The starting design was a helical minibinder of 92 residues, modelled against the protein UXT.

Target sequence: MLGEQQVQQKVLQYEAFISDVLQRDLQKVLEQRDEVYEKIAQYLQLKNVIERLQETGGQKLTTQVDLGCNFYVSAEVPDTTTIFVAVGYGFFVELTLPEALIFIEKKNKLLTELSETLTKDSAKIKANIRMVLEGLRELQDIKDLPDDTRRDIMM

Starting binder sequence: GPMEILREAVREALERAVRSGSYRVAREAAEEVAEEAARLLGGDEEELQEFKRILKEVAREYLARHGDDIDKIFFILEVIELILETLPELRQ

The binder sat mainly on its third and fourth helices. Helix 3 lay against the target's loop residue Y89 and strand residue F91. Helix 4 covered the target's strand residues V87 and V93 and a helical face running from E99 to L110, where it formed salt bridges with K106 and K107. All structures and effects here were computed, not measured by experiment.

Each design was made from, and compared with, the best one so far, called the reference. Mutated positions always belong to the binder.

## Design 1: I70T, Q92G

I70 packed against the target's E99 and I102, while Q92, in a loop, had no steady contact. The predicted affinity showed a steep decline from the reference. No reliable pose emerged. Threonine is smaller and more polar than isoleucine and may have covered I102 poorly, though Q92G was not tested separately.

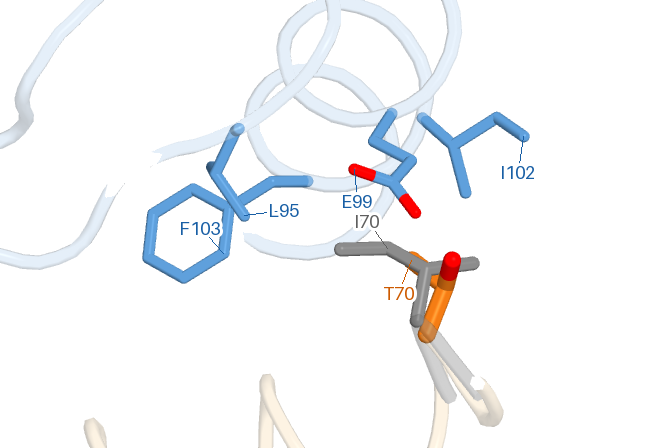
I70T near the target's L95, E99, I102 and F103, with the old side chain gray, the new one orange and target residues blue. In every panel, a dashed line is a polar contact in that particular model; a bond that most other predictions lack is treated as absent in the text.

## Design 2: E78R, E81K

Both glutamates formed salt bridges with the target's K107, and E78 also touched L110. With these mutations, the modelled association seemed to deteriorate sharply. The binder had no dependable placement, probably because positive charges now faced a lysine.

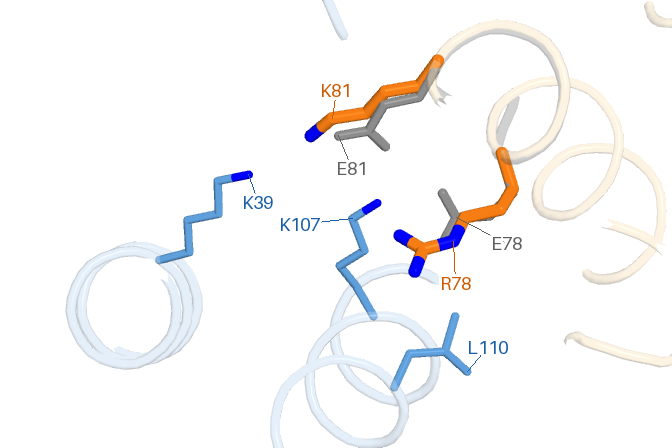
E78R and E81K laid onto the earlier design's pose, with the target's K39, K107 and L110.

## Design 3: Y23F, Q49R

Y23, on helix 2, rested on the target's L110, and Q49 hydrogen-bonded to its Y89. What the pair did, basically, was leave predicted binding about as it was, and the reference stayed. F23 still rested on L110, while R49 had no steady partner. This suggested that neither the tyrosine hydroxyl nor the glutamine's hydrogen bond was essential.

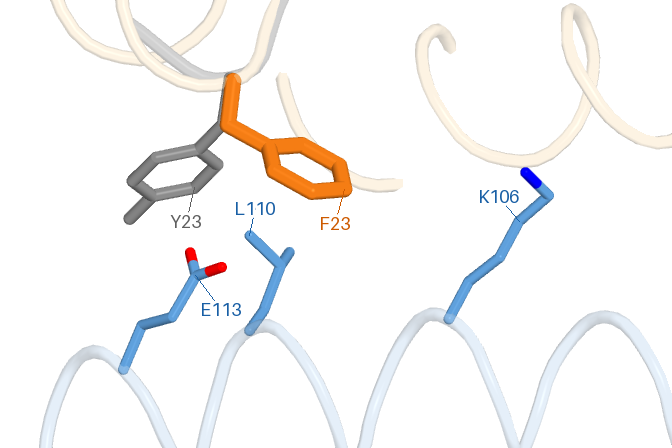
Y23F with the target's K106, L110 and E113.

## Design 4: K52M, F74Y

K52 lay against the target's Y89, and F74 sat among its F103, K106, K107 and L110. The computed outcome, set against the reference, was a large loss. The complex could not be modelled with confidence. The site around F74, lined by nonpolar side chains and lysine stems, may be a poor home for a hydroxyl, but K52M could also have contributed.

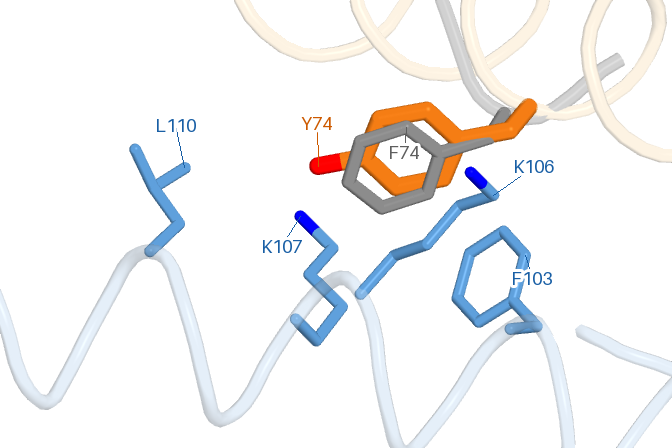
F74Y with the target's F103, K106, K107 and L110.

## Design 5: Y23G, F74Y, E81K

Y23 and F74 both touched the target's L110, and E81 paired with its K107. Predicted affinity fell far below the reference, with no trustworthy pose. Each mutation had a plausible cost: glycine removed a ring and tends to weaken helices, tyrosine added a polar group, and lysine put like charges together.

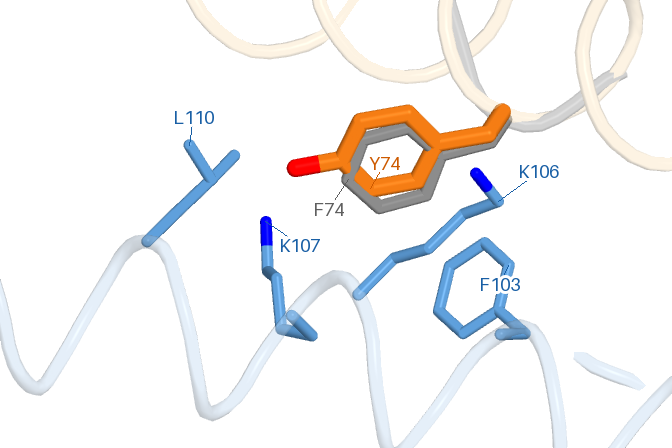
F74Y laid onto the earlier design's pose, with the target's F103, K106, K107 and L110.

## Design 6: K56Q, I73S

K56 hydrogen-bonded to the backbone of the target's Y89 and packed on Y89 and F91, while I73 grazed V93 and L95. Here the modelled association seemed to deteriorate plainly. Q56 kept only the F91 contact, and S73 had no steady one. Glutamine may have been too short to reach the loop backbone, and serine gave up nonpolar bulk.

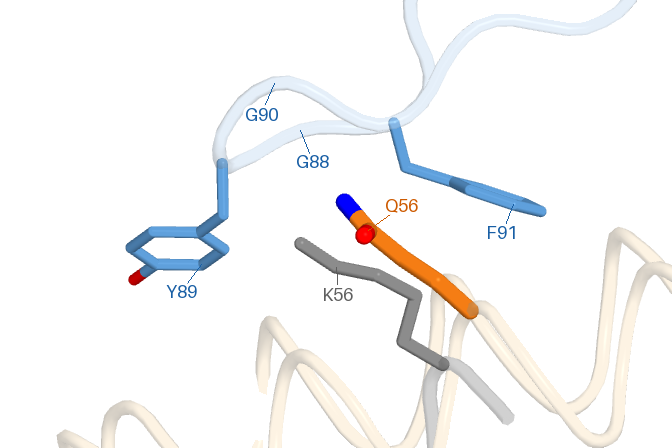
K56Q with the target's G88, Y89, G90 and F91.

## Design 7: D68G, I80F, P88E

I80 only brushed the target's V87, and neither D68 nor P88 had a steady contact. Together the mutations boosted predicted binding, and this design became the reference. F80 packed on V87 and F91, E88 hydrogen-bonded to Y89, and G68 lightly touched E99. The larger ring probably filled spare room, and removing a proline may have steadied helix 4, but their shares could not be separated.

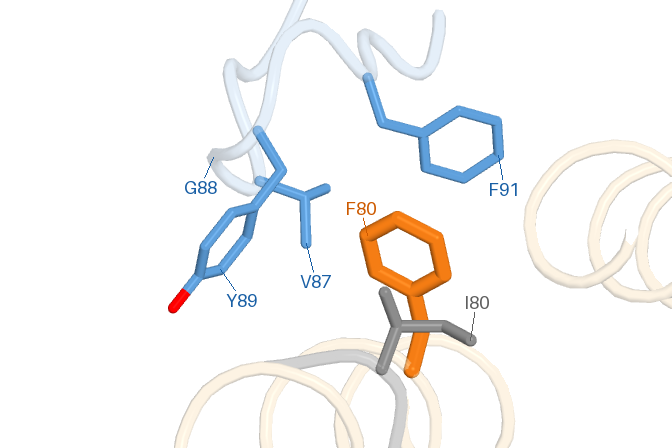
I80F with the target's V87, G88, Y89 and F91.

## Design 8: I54V, R60E, E88K

R60 lay on the target's F91, E88 hydrogen-bonded to its Y89, and I54 made no steady contact. The predicted result was a heavy loss against the new reference, with no convincing pose. Glutamate probably covers an aromatic ring less well than arginine, and lysine cannot accept a hydrogen bond from a tyrosine hydroxyl.

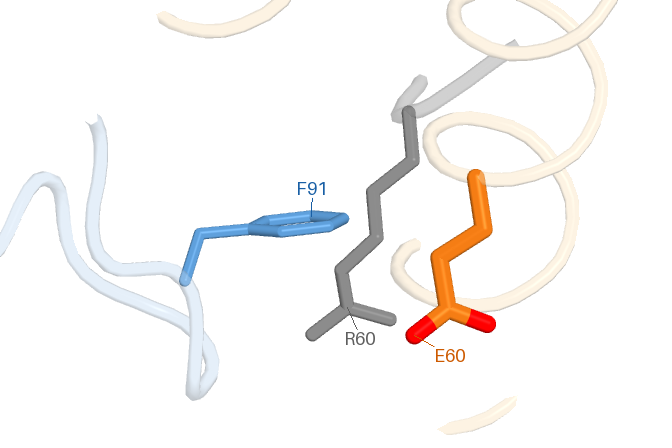
R60E with the target's F91.

## Design 9: Y23F, F74W, E81M

Y23 touched the target's L110, F74 occupied the site between F103 and L110, and E81 paired with K107. Computed affinity declined sharply, and the binder's position was uncertain. Since Y23F had been tolerated in design 3, the likelier causes were an oversized tryptophan, the removal of a salt bridge, or both.

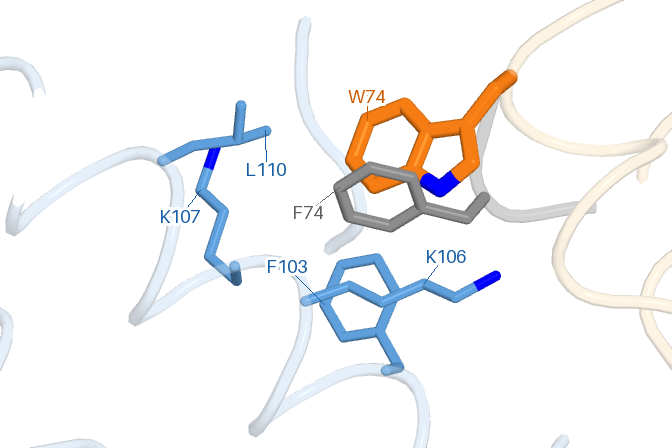
F74W with the target's F103, K106, K107 and L110.

## Design 10: L63V, F74V, E88D

L63 packed on the target's F91, F74 on its helical face, and E88 bonded to its Y89. With these mutations, the predicted association seemed to deteriorate greatly. No pose was well supported. All three side chains became shorter, so they may have fallen short of their partners.

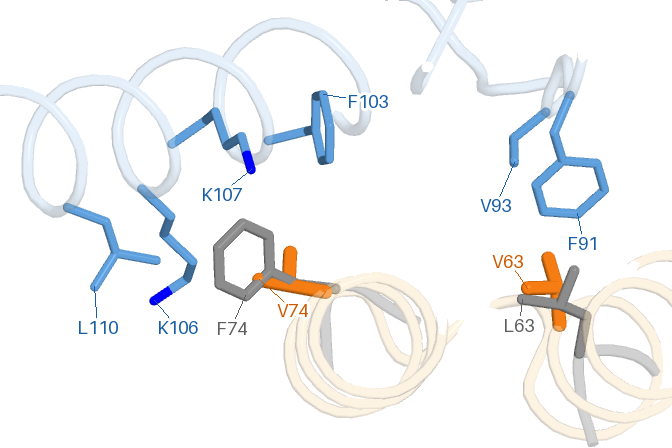
F74V and L63V with the target's F91, V93, F103, K106, K107 and L110.

## Design 11: G67K, L77A

G67, in a loop, had no steady contact, while L77 packed on the target's V87, F91, V93 and F103. What this pair did was boost predicted binding, and the design took over as the reference. K67 found no steady partner, and A77 kept V87 and F103. Elsewhere, the binder's L63 reached V93, I70 reached F103 and E85 reached Y89, although F80 left V87. Alanine may have let the helices settle closer, but an indirect effect of K67 could not be excluded.

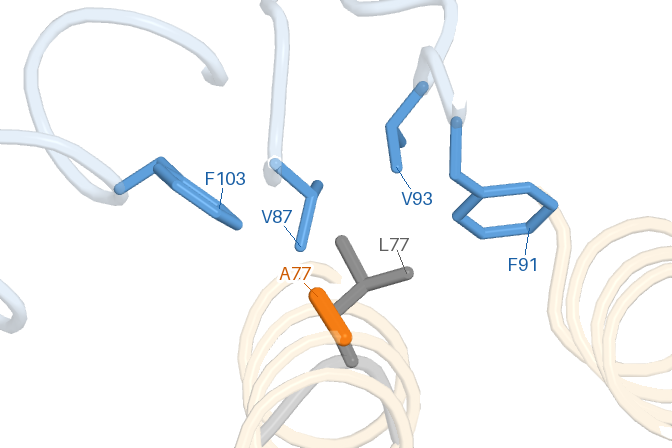
L77A with the target's V87, F91, V93 and F103.

## Design 12: I73V, F74A, F80V

I73 skimmed the target's V93, L95 and E99, F74 lay on its helical face, and F80 now packed on Y89 and F91. The modelled outcome was a large loss, without a credible pose. Removing both rings probably left gaps over the target's nonpolar surface.

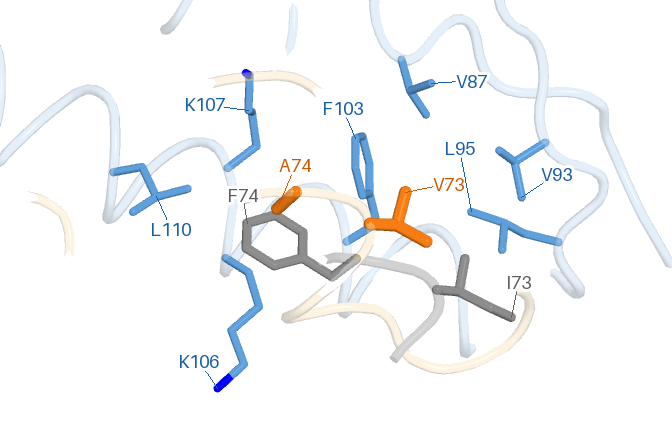
F74A and I73V with the target's V87, V93, L95, F103, K106, K107 and L110.

## Design 13: D71V, I73H, E78K

D71 and E78 formed salt bridges with the target's K106 and K107 respectively, and I73 made only light contact. Predicted affinity dropped far below the reference, and no reliable arrangement appeared. Losing both acids, with one turned into a base, probably spoiled the charge match, and histidine may have fitted poorly as well.

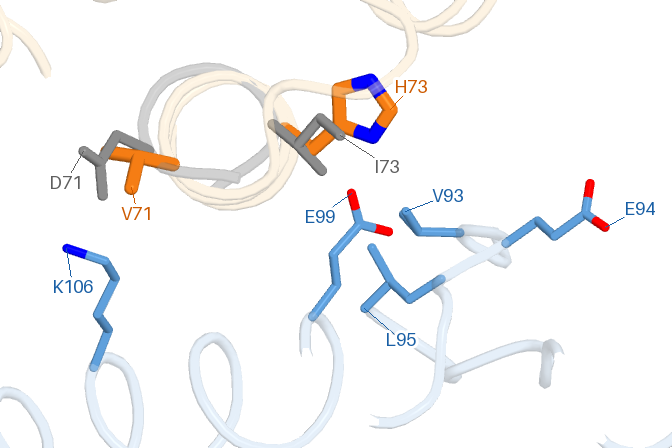
D71V and I73H laid onto the earlier design's pose, with the target's V93, E94, L95, E99 and K106.

## Design 14: I70N, L84F

I70 packed on the target's E99, I102 and F103, and L84 on its Y89. The computed association seemed to deteriorate severely. N70 retained only E99. F84 still touched Y89, but the binder's E88 lost both its hydrogen bond and its packing there. As with threonine, a polar residue at 70 probably suited the nonpolar patch poorly, while F84 may have displaced E88.

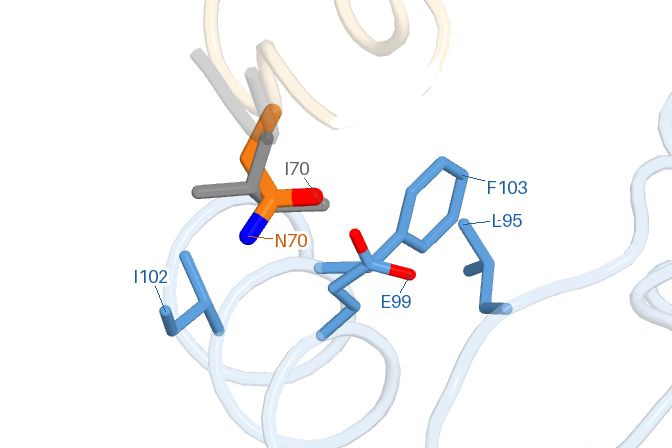
I70N with the target's L95, E99, I102 and F103.

## Design 15: F74V, L84Q

F74 touched the target's F103, K106, K107 and L110, and L84 lay on its Y89. These mutations greatly reduced predicted binding. V74 kept only F103 and L110, Q84 stayed on Y89, and the pose shifted. The binder's L55, K56 and A59 gained packing on Y89, while L63 left V93, A77 left F103 and F80 left F91. Valine may have been too small to hold helix 4 in place, though L84Q could share the responsibility.

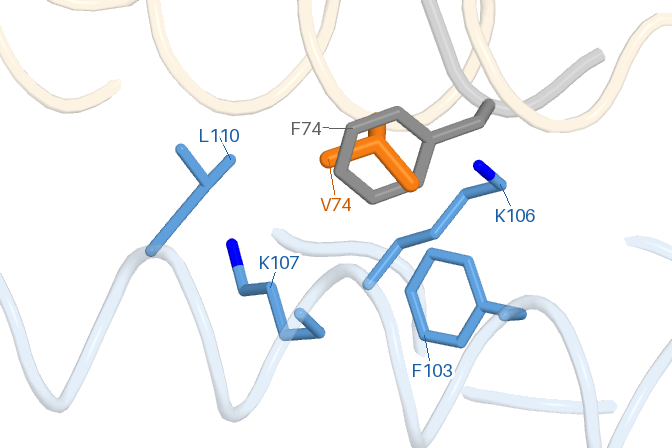
F74V with the target's F103, K106, K107 and L110.

## The final design

Design 11 was the best overall, carrying D68G, I80F and P88E along with G67K and L77A. It was predicted to bind far better than the start, with a confidently modelled interface.

Final binder sequence: GPMEILREAVREALERAVRSGSYRVAREAAEEVAEEAARLLGGDEEELQEFKRILKEVAREYLARHKGDIDKIFFIAEVFELILETLEELRQ

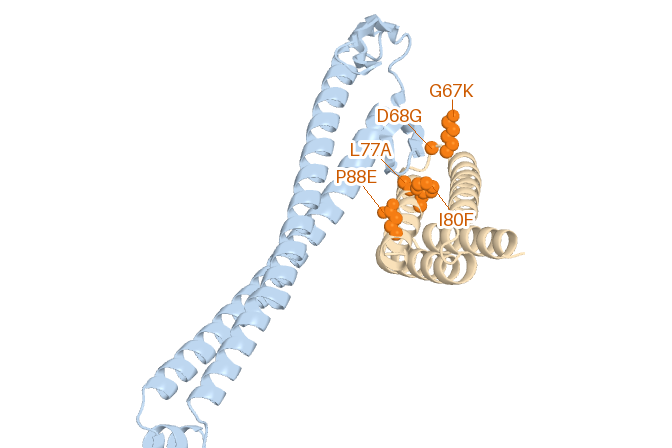
The final complex, with the target pale blue, the binder pale orange and side chains that differ from the start as orange spheres.

## What the target wanted

Mutations always came in groups, so preferences at single positions are inferences.

On the target's helical face, the predictions favored phenylalanine at binder position 74 and nonpolar isoleucine at 70. They also favored acids at 71, 78 and 81, opposite the target's K106 and K107. Either tyrosine or phenylalanine served at 23, over L110.

Over the target's strands and loop, they favored a small alanine at 77 with an aromatic F80 nearby, and R60 and L63 against F91. Around the target's Y89, the preferred set was K56 for the backbone hydrogen bond, L84 and E85 for packing, and E88 for hydrogen bonding. E85 also formed a salt bridge with the target's K39.

The changes to avoid, going by the predictions, were smaller, larger or more polar residues at 74, polar residues at 70, and removal or reversal of the negative charges facing the target's lysines.